Mutating a nanobody against a Copia-like N-terminal domain

The surface this nanobody covers combines a helical face, rich in aromatic and nonpolar side chains, with a short strand near the end of the chain. The target is a retrotransposon Copia-like N-terminal domain-containing protein from the NPAAA clade, possibly just one domain of it. All structures and binding outcomes here are computed predictions, not laboratory measurements.

Target: MTRNANAGAIAPPAPPPQDPSQIPENIYYVHPFDGPSSVSVSPVLTHSNYHDWARSMRRALGAKNKFDFVDGTIPVPIPFDPSYKAWSRCNMLVHSWIMNSVKESIAQSIIYLYYSF

Starting nanobody: QVQLQESGGGSVQAGGSLRLSCVASGSTNVRFPADWYRQAPGKQRELVAGIMGETFHFYGDFVKGRFTISRDNAKNTVYLQMDSLKPEDTAVYYCAAIDLGEAGGEYLYWGHGTQVTVSS

The predicted pose of the binder on its target:
């Protein structure tokens, strides 16, 4: 026996075909709750804790499916590639998350590649 | 079990350059992290350079842009290019790596070290 609990419901419209960052399985997917401030590792990076910090940072990025942007397995798209904007957003998020996790006084000791296009 | 072998050390005059290499064998999981440390006589071991993945490099405060870490995954090798060397850089240089082996454990491995001597 079934009951009609939803006689007036209207299905939401289908999203348009899209932007790779909206497809959860895509390497460029960004969860709606993620932004520049959403990830950090404690304690922050200092000159005395790099090994433990790097392990924690790798795990934090892995949990967001974003470590591939650090480990060099995702090629940088050329600027006219349809995926370029999606890649750039992910790269900026990862950079922000790393820099949230760094003691400000040592930022000049850090090189993050992909600074220029 | 991972074996690490450093090479490229030696004696140079101040202002000179050396390129250190650290070759890993016995594991396919040495890719990251792989770091360089140094220890001078009477001093504590200190980080020289670390590399997380391929894009993130971190340097000790004494480096001041003079050294560059890099990695060649095809050769299981991490490099340290050292330029503008100073007598204060005289030390034994060690590479360190983590083997993320089958059990999921993280083991820290050290090489035997390579001597760098910088004369004034």
């Amino acid at each position: 026996m079934t009951r009609n609990a939803n006689a007036g419901a209207i299905a939401p419209p289908a999203p348009p075909p899209q932007d790779p960052s909206q497809i959860p399985e895509n390497i460029y997917y960004v969860h709606p709750f993620d932004g520049p401030s959403s990830v950090s590792v404690s304690p922050v990076l200092t000159h005395s804790n790099y090994h433990d910090w790097a392990r924690s940072m790798r795990r934090a990025l892995g949990a967001k499916n974003k470590f591939d942007f650090v480990d060099g397995t995702i090629p940088v798209p050329i600027p006219f590639d349809p995926s370029y904007k999606a890649w750039s957003r992910c790269n900026m998020l990862v950079h922000s998350w790393i820099m949230n996790s760094v003691k400000e006084s040592i930022a000049q000791s850090i090189i993050y590649l992909y600074y220029s296009f | 079990q991972v074996q690490l072998q450093e090479s490229g050390g030696g004696s140079v005059q101040a202002g000179g350059s050396l390129r250190l290499s650290c070759v890993a064998s016995g594991s396919t999981n040495v890719r990251f992290p792989a770091d360089w440390y140094r220890q001078a006589p009477g001093k504590q071991r200190e980080l020289v350079a670390g590399i997380m993945g391929e894009t993130f490099h971190f340097y000790g405060d004494f480096v001041k842009g003079r050294f560059t870490i890099s990695r060649d995954n095809a050769k299981n090798t991490v490099y340290l290019q050292m330029d503008s060397l100073k007598p204060e850089d005289t030390a034994v240089y060690y590479c360190a790596a983590i083997d993320l082996g089958e059990a999921g454990g993280e083991y820290l491995y050290w090489g035997h070290g390579t001597q760098v001597t910088v004369s004034s």

Numbering runs sequentially along each chain rather than following an antibody scheme. The binder's CDR2 pairs backbone to backbone with the target strand, while CDR1, CDR3 and the framework meet the area around the helices. Each trial mutates the template, meaning the best binder so far, and is compared with it.

1. Arg31His and Phe56Glu come together. In CDR1, Arg31 hydrogen bonds to the backbone of target Asp71; in CDR2, Phe56 packs against target Leu45, Trp53, Ile98, Ile110 and Tyr112. With these mutations, predicted binding weakens sharply. The nanobody docks differently, His31 finds no lasting partner, and Glu56 only grazes target Met92 and His95. Burying a carboxylate in a nonpolar pocket is a plausible cause, though the two mutations cannot be separated.

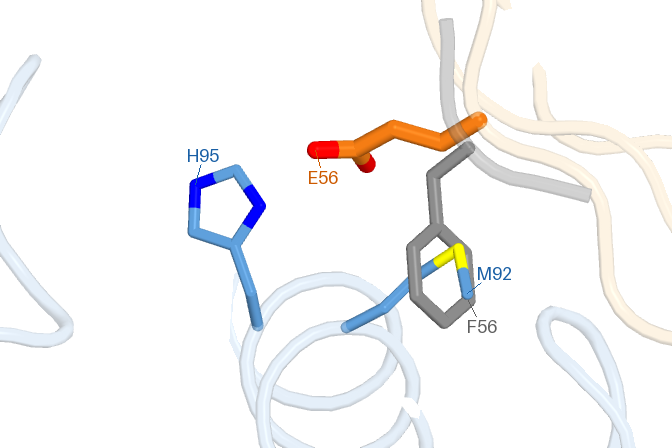
Phe56Glu near target Met92 and His95, with the template overlaid on the new pose, the old side chain gray, the new one orange and target residues blue. In every panel, a dashed line is a polar contact in that particular model; the discussion ignores those that don't recur across predictions.

2. Thr55Arg changes a CDR2 residue that hydrogen bonds to the backbone of target Val70 and Leu113 and packs against Val70, Tyr112 and Tyr114. My read is a probable gain in predicted affinity. Arginine keeps the main-chain pairing and donates hydrogen bonds to the backbone of target Phe69, Leu113 and Tyr114. Its length and multiple donors likely suit these backbone carbonyls. This variant becomes the template.

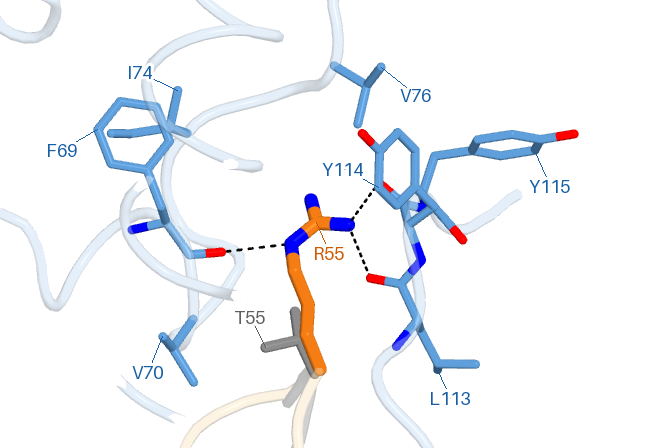
Thr55Arg among target Phe69, Val70, Leu113 and Tyr114.

3. Phe58Leu replaces a CDR2 ring lying against target Leu45, Thr46, His47, Tyr50, Ile106, Ser109 and Ile110. This binder is predicted to be comparable to the template, which stays. Leucine retains only target Leu45, Tyr50 and Ser109, while binder Asp61 gains a hydrogen bond to that serine. A smaller nonpolar side chain apparently covers enough of the patch.

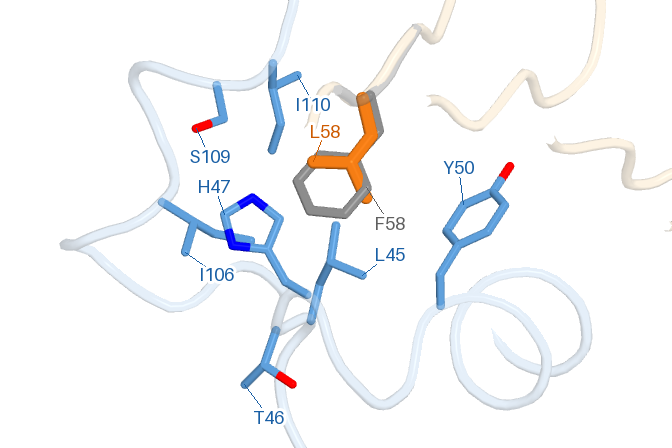
Phe58Leu beside target Leu45, His47, Tyr50 and Ser109.

4. His57Leu is combined with Phe58Leu. In CDR2, His57 pairs with the backbone of target Ile111 and rests on Leu113, next to the broad patch under binder Phe58. With both mutations, modelled binding holds steady, and neither is kept. Leu57 preserves the pairing and packs on target Ile111 and Leu113, while Leu58 sits as before. Strand pairing uses main-chain atoms, which may explain the tolerance.

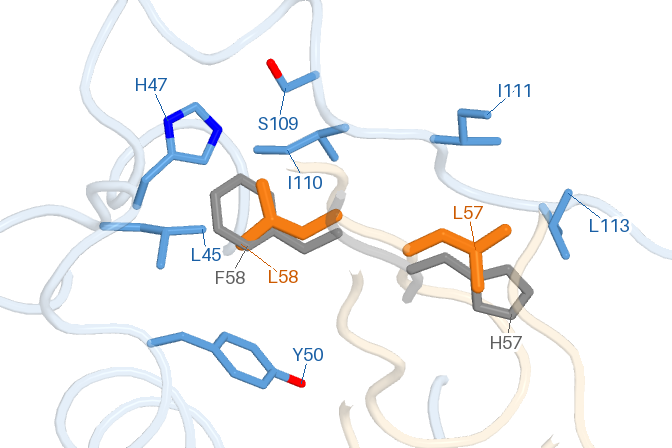
His57Leu and Phe58Leu with target Tyr50, Ser109, Ile111 and Leu113.

5. Arg55Ser is paired with His57Leu. Binder Arg55 links the backbone of target Phe69 and Val70 to that of Leu113 and Tyr114, and binder His57 pairs with target Ile111. I read this as a large loss in predicted affinity. Serine keeps the main-chain bond to target Leu113 and packs on Tyr112 and Tyr114, but loses Phe69 and Val70. Leu57 makes the contacts it made in trial 4, so the shortened residue 55 is the likelier cause.

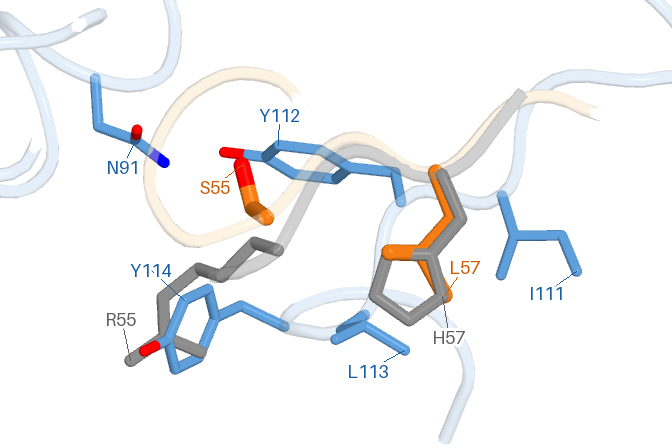
Arg55Ser and His57Leu near target Ile111, Tyr112, Leu113 and Tyr114, with the template overlaid on the new pose.

6. Leu108Asp alters a CDR3 residue that packs on target His51. The variant is modelled as a match for the template and is set aside. Aspartate forms a salt bridge with target Arg55, and binder Glu106 gains one with target Arg59, but framework Tyr37 loses contact with target His51. The gains and losses may cancel.

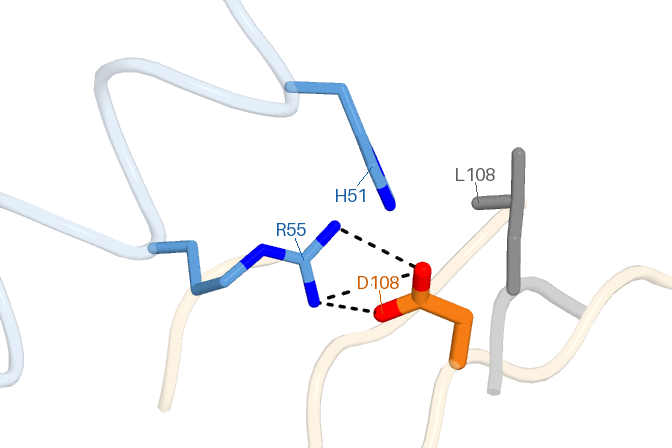
Leu108Asp beside target His51 and Arg55.

7. Gly53Leu and Phe58Tyr both enlarge CDR2. Gly53 only brushes target Phe67, Val70 and Asp71, while Phe58 covers the patch around target Leu45 and Tyr50. With this pair, predicted binding falls steeply. Leu53 packs on target Trp53, Met57, Arg58, Phe67 and Ile98, as binder Met52 loses target Met57 and Phe67. Tyr58 hydrogen bonds to target His47 but leaves Thr46 and Ile110. The leucine may crowd its neighbor, although either mutation could be responsible.

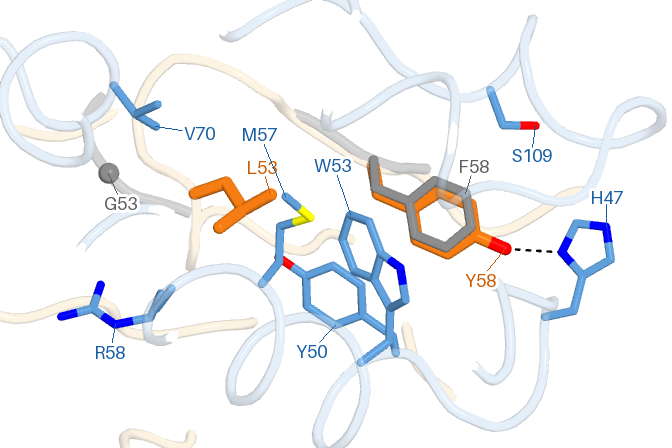
Gly53Leu and Phe58Tyr among target His47, Tyr50, Trp53, Met57 and Arg58.

8. Phe58Tyr now accompanies Glu106Tyr. Phe58 occupies the same largely nonpolar patch, and Glu106, in CDR3, forms a salt bridge with target Arg55. My reading is a severe drop in predicted affinity. No reliable docking emerges, so new contacts cannot explain it. Tyrosine at 58 is shared with trial 7, which casts suspicion on its hydroxyl, but removing the charge at 106 could matter as much.

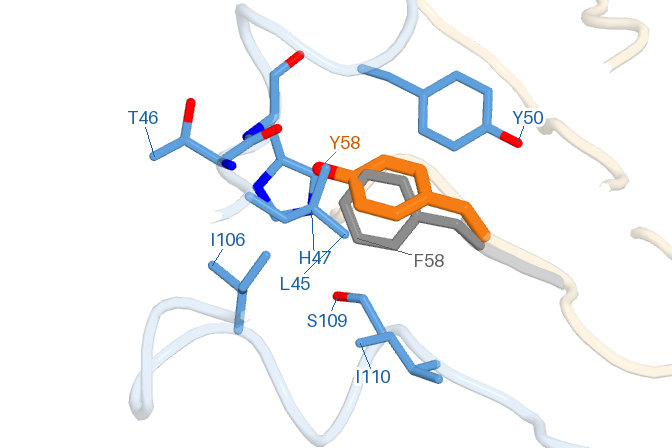
Phe58Tyr near target Leu45, His47, Tyr50 and Ile110, with the variant placed on the template's pose.

9. Asp35Asn swaps an acid for an amide in CDR1, where Asp35 packs on target Tyr50 and hydrogen bonds to His51. This binder is predicted to be far weaker than the template. Asparagine keeps the packing but loses the hydrogen bond, and binder Glu54 loses its backbone pairing with target Val70. Since size hardly changes, the carboxylate's charge or accepting ability probably helps seat the binder.

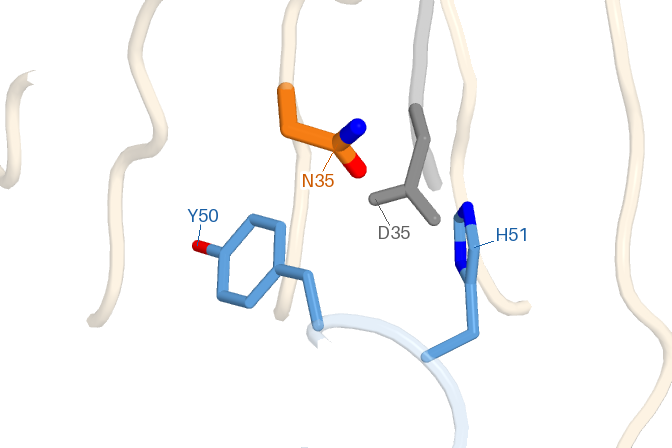
Asp35Asn next to target Tyr50 and His51.

10. Pro33Leu comes with His57Gln. Pro33, in CDR1, scarcely reaches target Tyr50, while His57 pairs with target Ile111 and lies on Leu113. With these two, modelled binding weakens greatly. Leu33 meets target Ala54, which binder Met52 now loses along with target Phe67. Gln57 keeps the backbone pairing but leaves target Leu113. Losing proline's rigidity or the packing at 57 might each contribute.

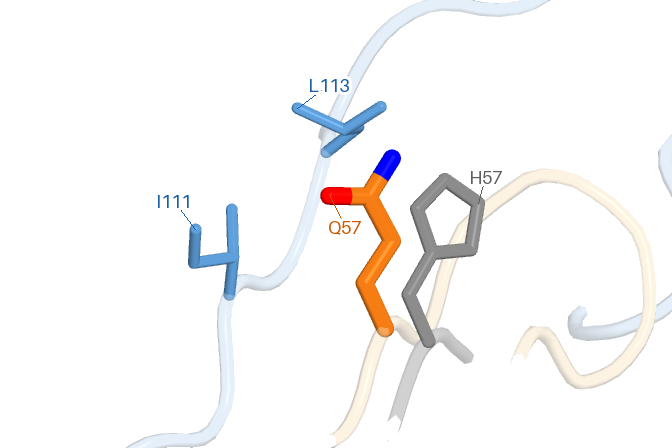
His57Gln beside target Ile111 and Leu113.

11. Glu54Gly is tried with Glu106Asp. In CDR2, Glu54 pairs with the backbone of target Val70 and packs on Asp71 and Gly72; Glu106 makes its salt bridge with target Arg55. I see probably no real difference in predicted affinity, and the template stands. Gly54 hydrogen bonds through its backbone to target Val70, Asp71 and Ser116, while Asp106 pairs with target Arg55 and Arg59. Backbone contact at 54 and a negative charge at 106 survive, which may be enough.

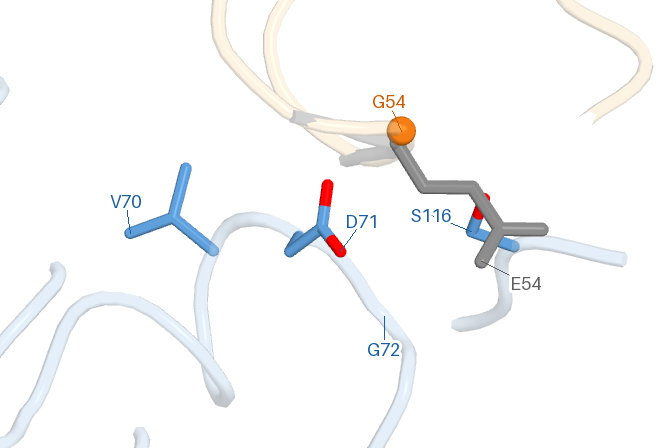
Glu54Gly near target Val70, Asp71, Gly72 and Ser116.

12. Met52Trp enlarges a CDR2 residue that packs on target Trp53, Ala54, Met57 and Phe67, with a backbone hydrogen bond to Tyr50. The variant is modelled as much weaker than the template. Tryptophan still meets most of these residues, but binder Ile51 loses its backbone bond to target Tyr50, and binder Glu54 its pairing with target Val70. The rigid ring probably pushes the loop out of place.

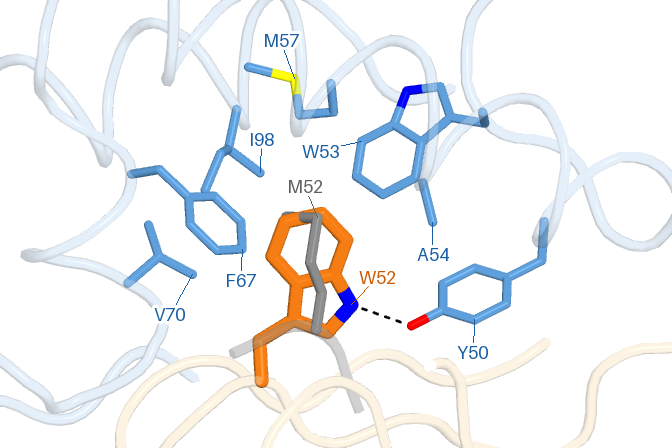
Met52Trp among target Tyr50, Trp53, Ala54, Met57 and Val70.

13. Leu100Val and Glu106Tyr both change CDR3. Leu100 packs on target Arg55 and Arg58, and Glu106 pairs with the charge of the former. With these mutations, predicted binding drops heavily. The nanobody adopts another pose, with Val100 lacking a stable partner and Tyr106 against target Val44 and Asn100, bonding to the backbone of Val102 and Glu104. As in trial 8, losing the acid may be costly, but Glu106Tyr is not isolated in either case.

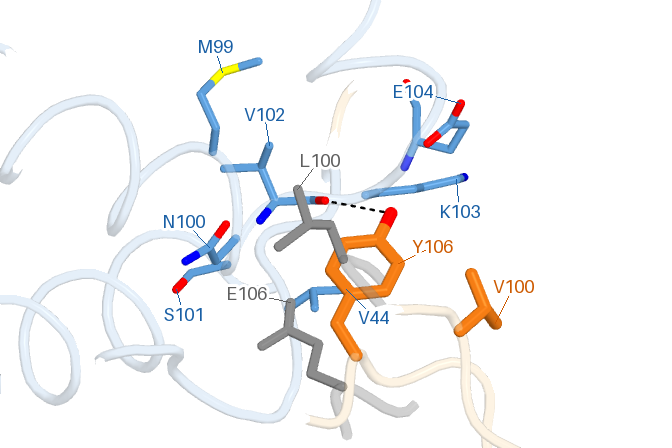
Leu100Val and Glu106Tyr with target Val44, Asn100, Val102 and Glu104, the template overlaid on the new pose.

14. Glu54Gly is combined with Leu108Asp. Glu54 lies against target Val70, Asp71 and Gly72, and Leu108 against target His51. My read is a likely gain in predicted affinity. Gly54 bonds through its backbone to target Asp71, Asp108 forms a salt bridge with target Arg55, and binder Tyr37 bonds to the backbone of target His51. Removing an acid near a target acid while adding one near an arginine plausibly improves the charge match. Neither mutation helped in its earlier setting, so the credit goes to the pair, and both enter the template.

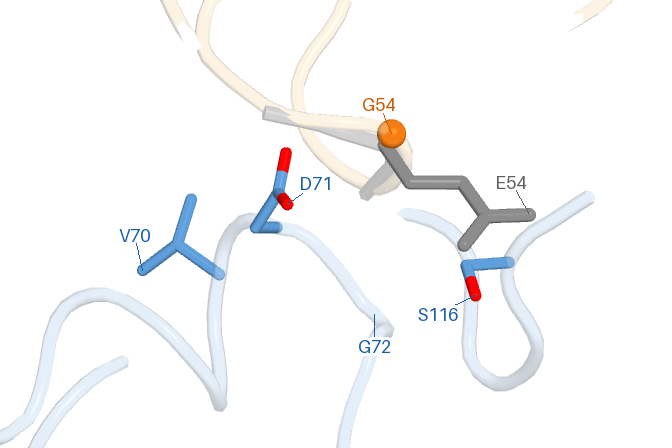
Glu54Gly alongside target Val70, Asp71, Gly72 and Ser116.

15. Gly50Tyr and Phe56Leu both lie in CDR2. Gly50 only skims target Tyr50, whereas Phe56 packs on target Trp53, Ile98, Ile110 and Tyr112. This binder is predicted to fall far short of the template. The new tyrosine makes little contact, Leu56 keeps only target Trp53 and Ile98, and binder Met52 loses its backbone bond to target Tyr50. An underfilled pocket, misplaced bulk or both could be the reason.

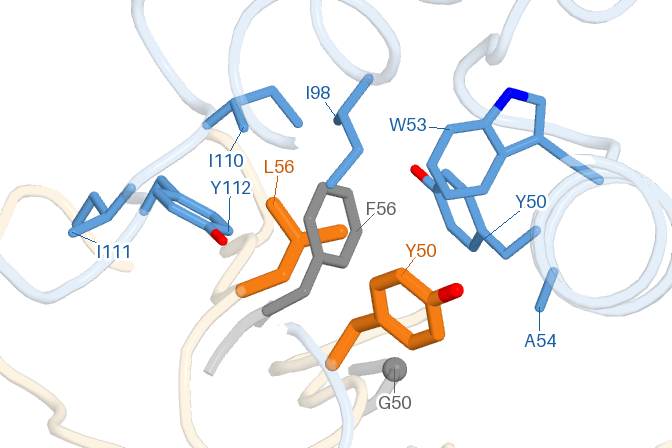
Gly50Tyr and Phe56Leu with target Tyr50, Trp53, Ile98, Ile110 and Tyr112.

16. His57Leu is tried alone. In the current template, His57 contacts the target only by backbone pairing with Ile111. With this mutation, predicted binding holds level, so the template stays. Leucine keeps the pairing and packs on target Ile111 and Leu113, but binder Gly54 loses its bonds to target Asp71, perhaps offsetting the added packing.

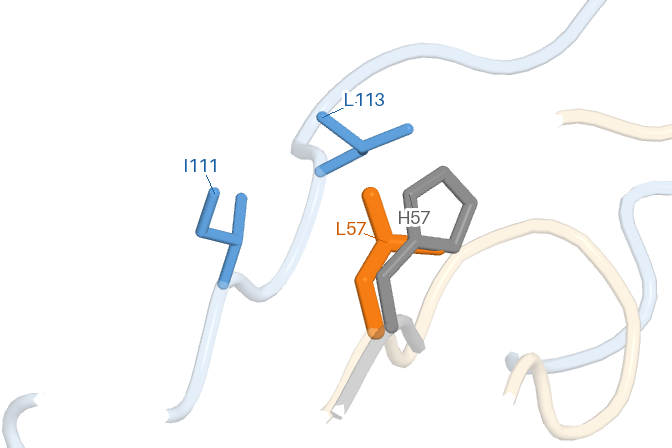
His57Leu against target Ile111 and Leu113.

The best design overall comes from trial 14 and carries Glu54Gly, Thr55Arg and Leu108Asp. It is predicted to bind better than the starting nanobody, and its interface is modelled with confidence.

Final nanobody: QVQLQESGGGSVQAGGSLRLSCVASGSTNVRFPADWYRQAPGKQRELVAGIMGGRFHFYGDFVKGRFTISRDNAKNTVYLQMDSLKPEDTAVYYCAAIDLGEAGGEYDYWGHGTQVTVSS

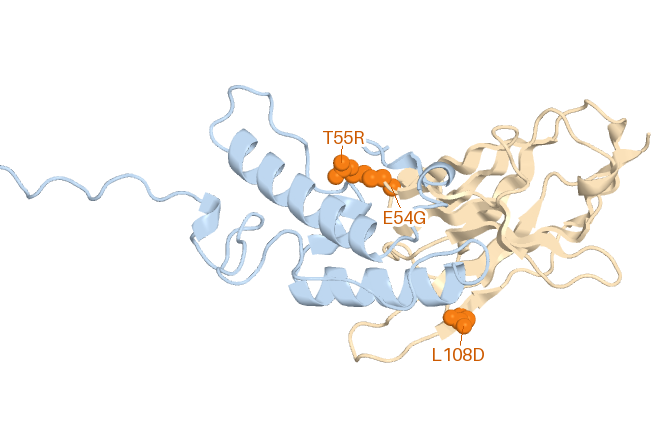
The whole final complex, with the target pale blue, the binder pale orange and the mutated positions 54, 55 and 108 as orange spheres.

Against this target, the predictions favor a CDR2 whose backbone pairs with target Ser109, Ile111 and Leu113, with arginine at binder position 55 reaching the surrounding backbone carbonyls. They favor flexible methionine at 52 and phenylalanine at 56 against the nonpolar surface around target Trp53. Position 58 accepts phenylalanine or leucine, and 57 accepts histidine or leucine. Acids suit position 35, near target Tyr50 and His51, and position 106, facing target Arg55 and Arg59. Aspartate at 108 is favored together with glycine at 54.

The clearest mutations to avoid are Asp35Asn and Met52Trp, each predicted to be very costly alone, followed by Arg55Ser. The predictions also discourage bulk at binder positions 50 and 53, tyrosine at 58 or 106, and a charged or smaller residue at 56, although that evidence comes only from paired mutations.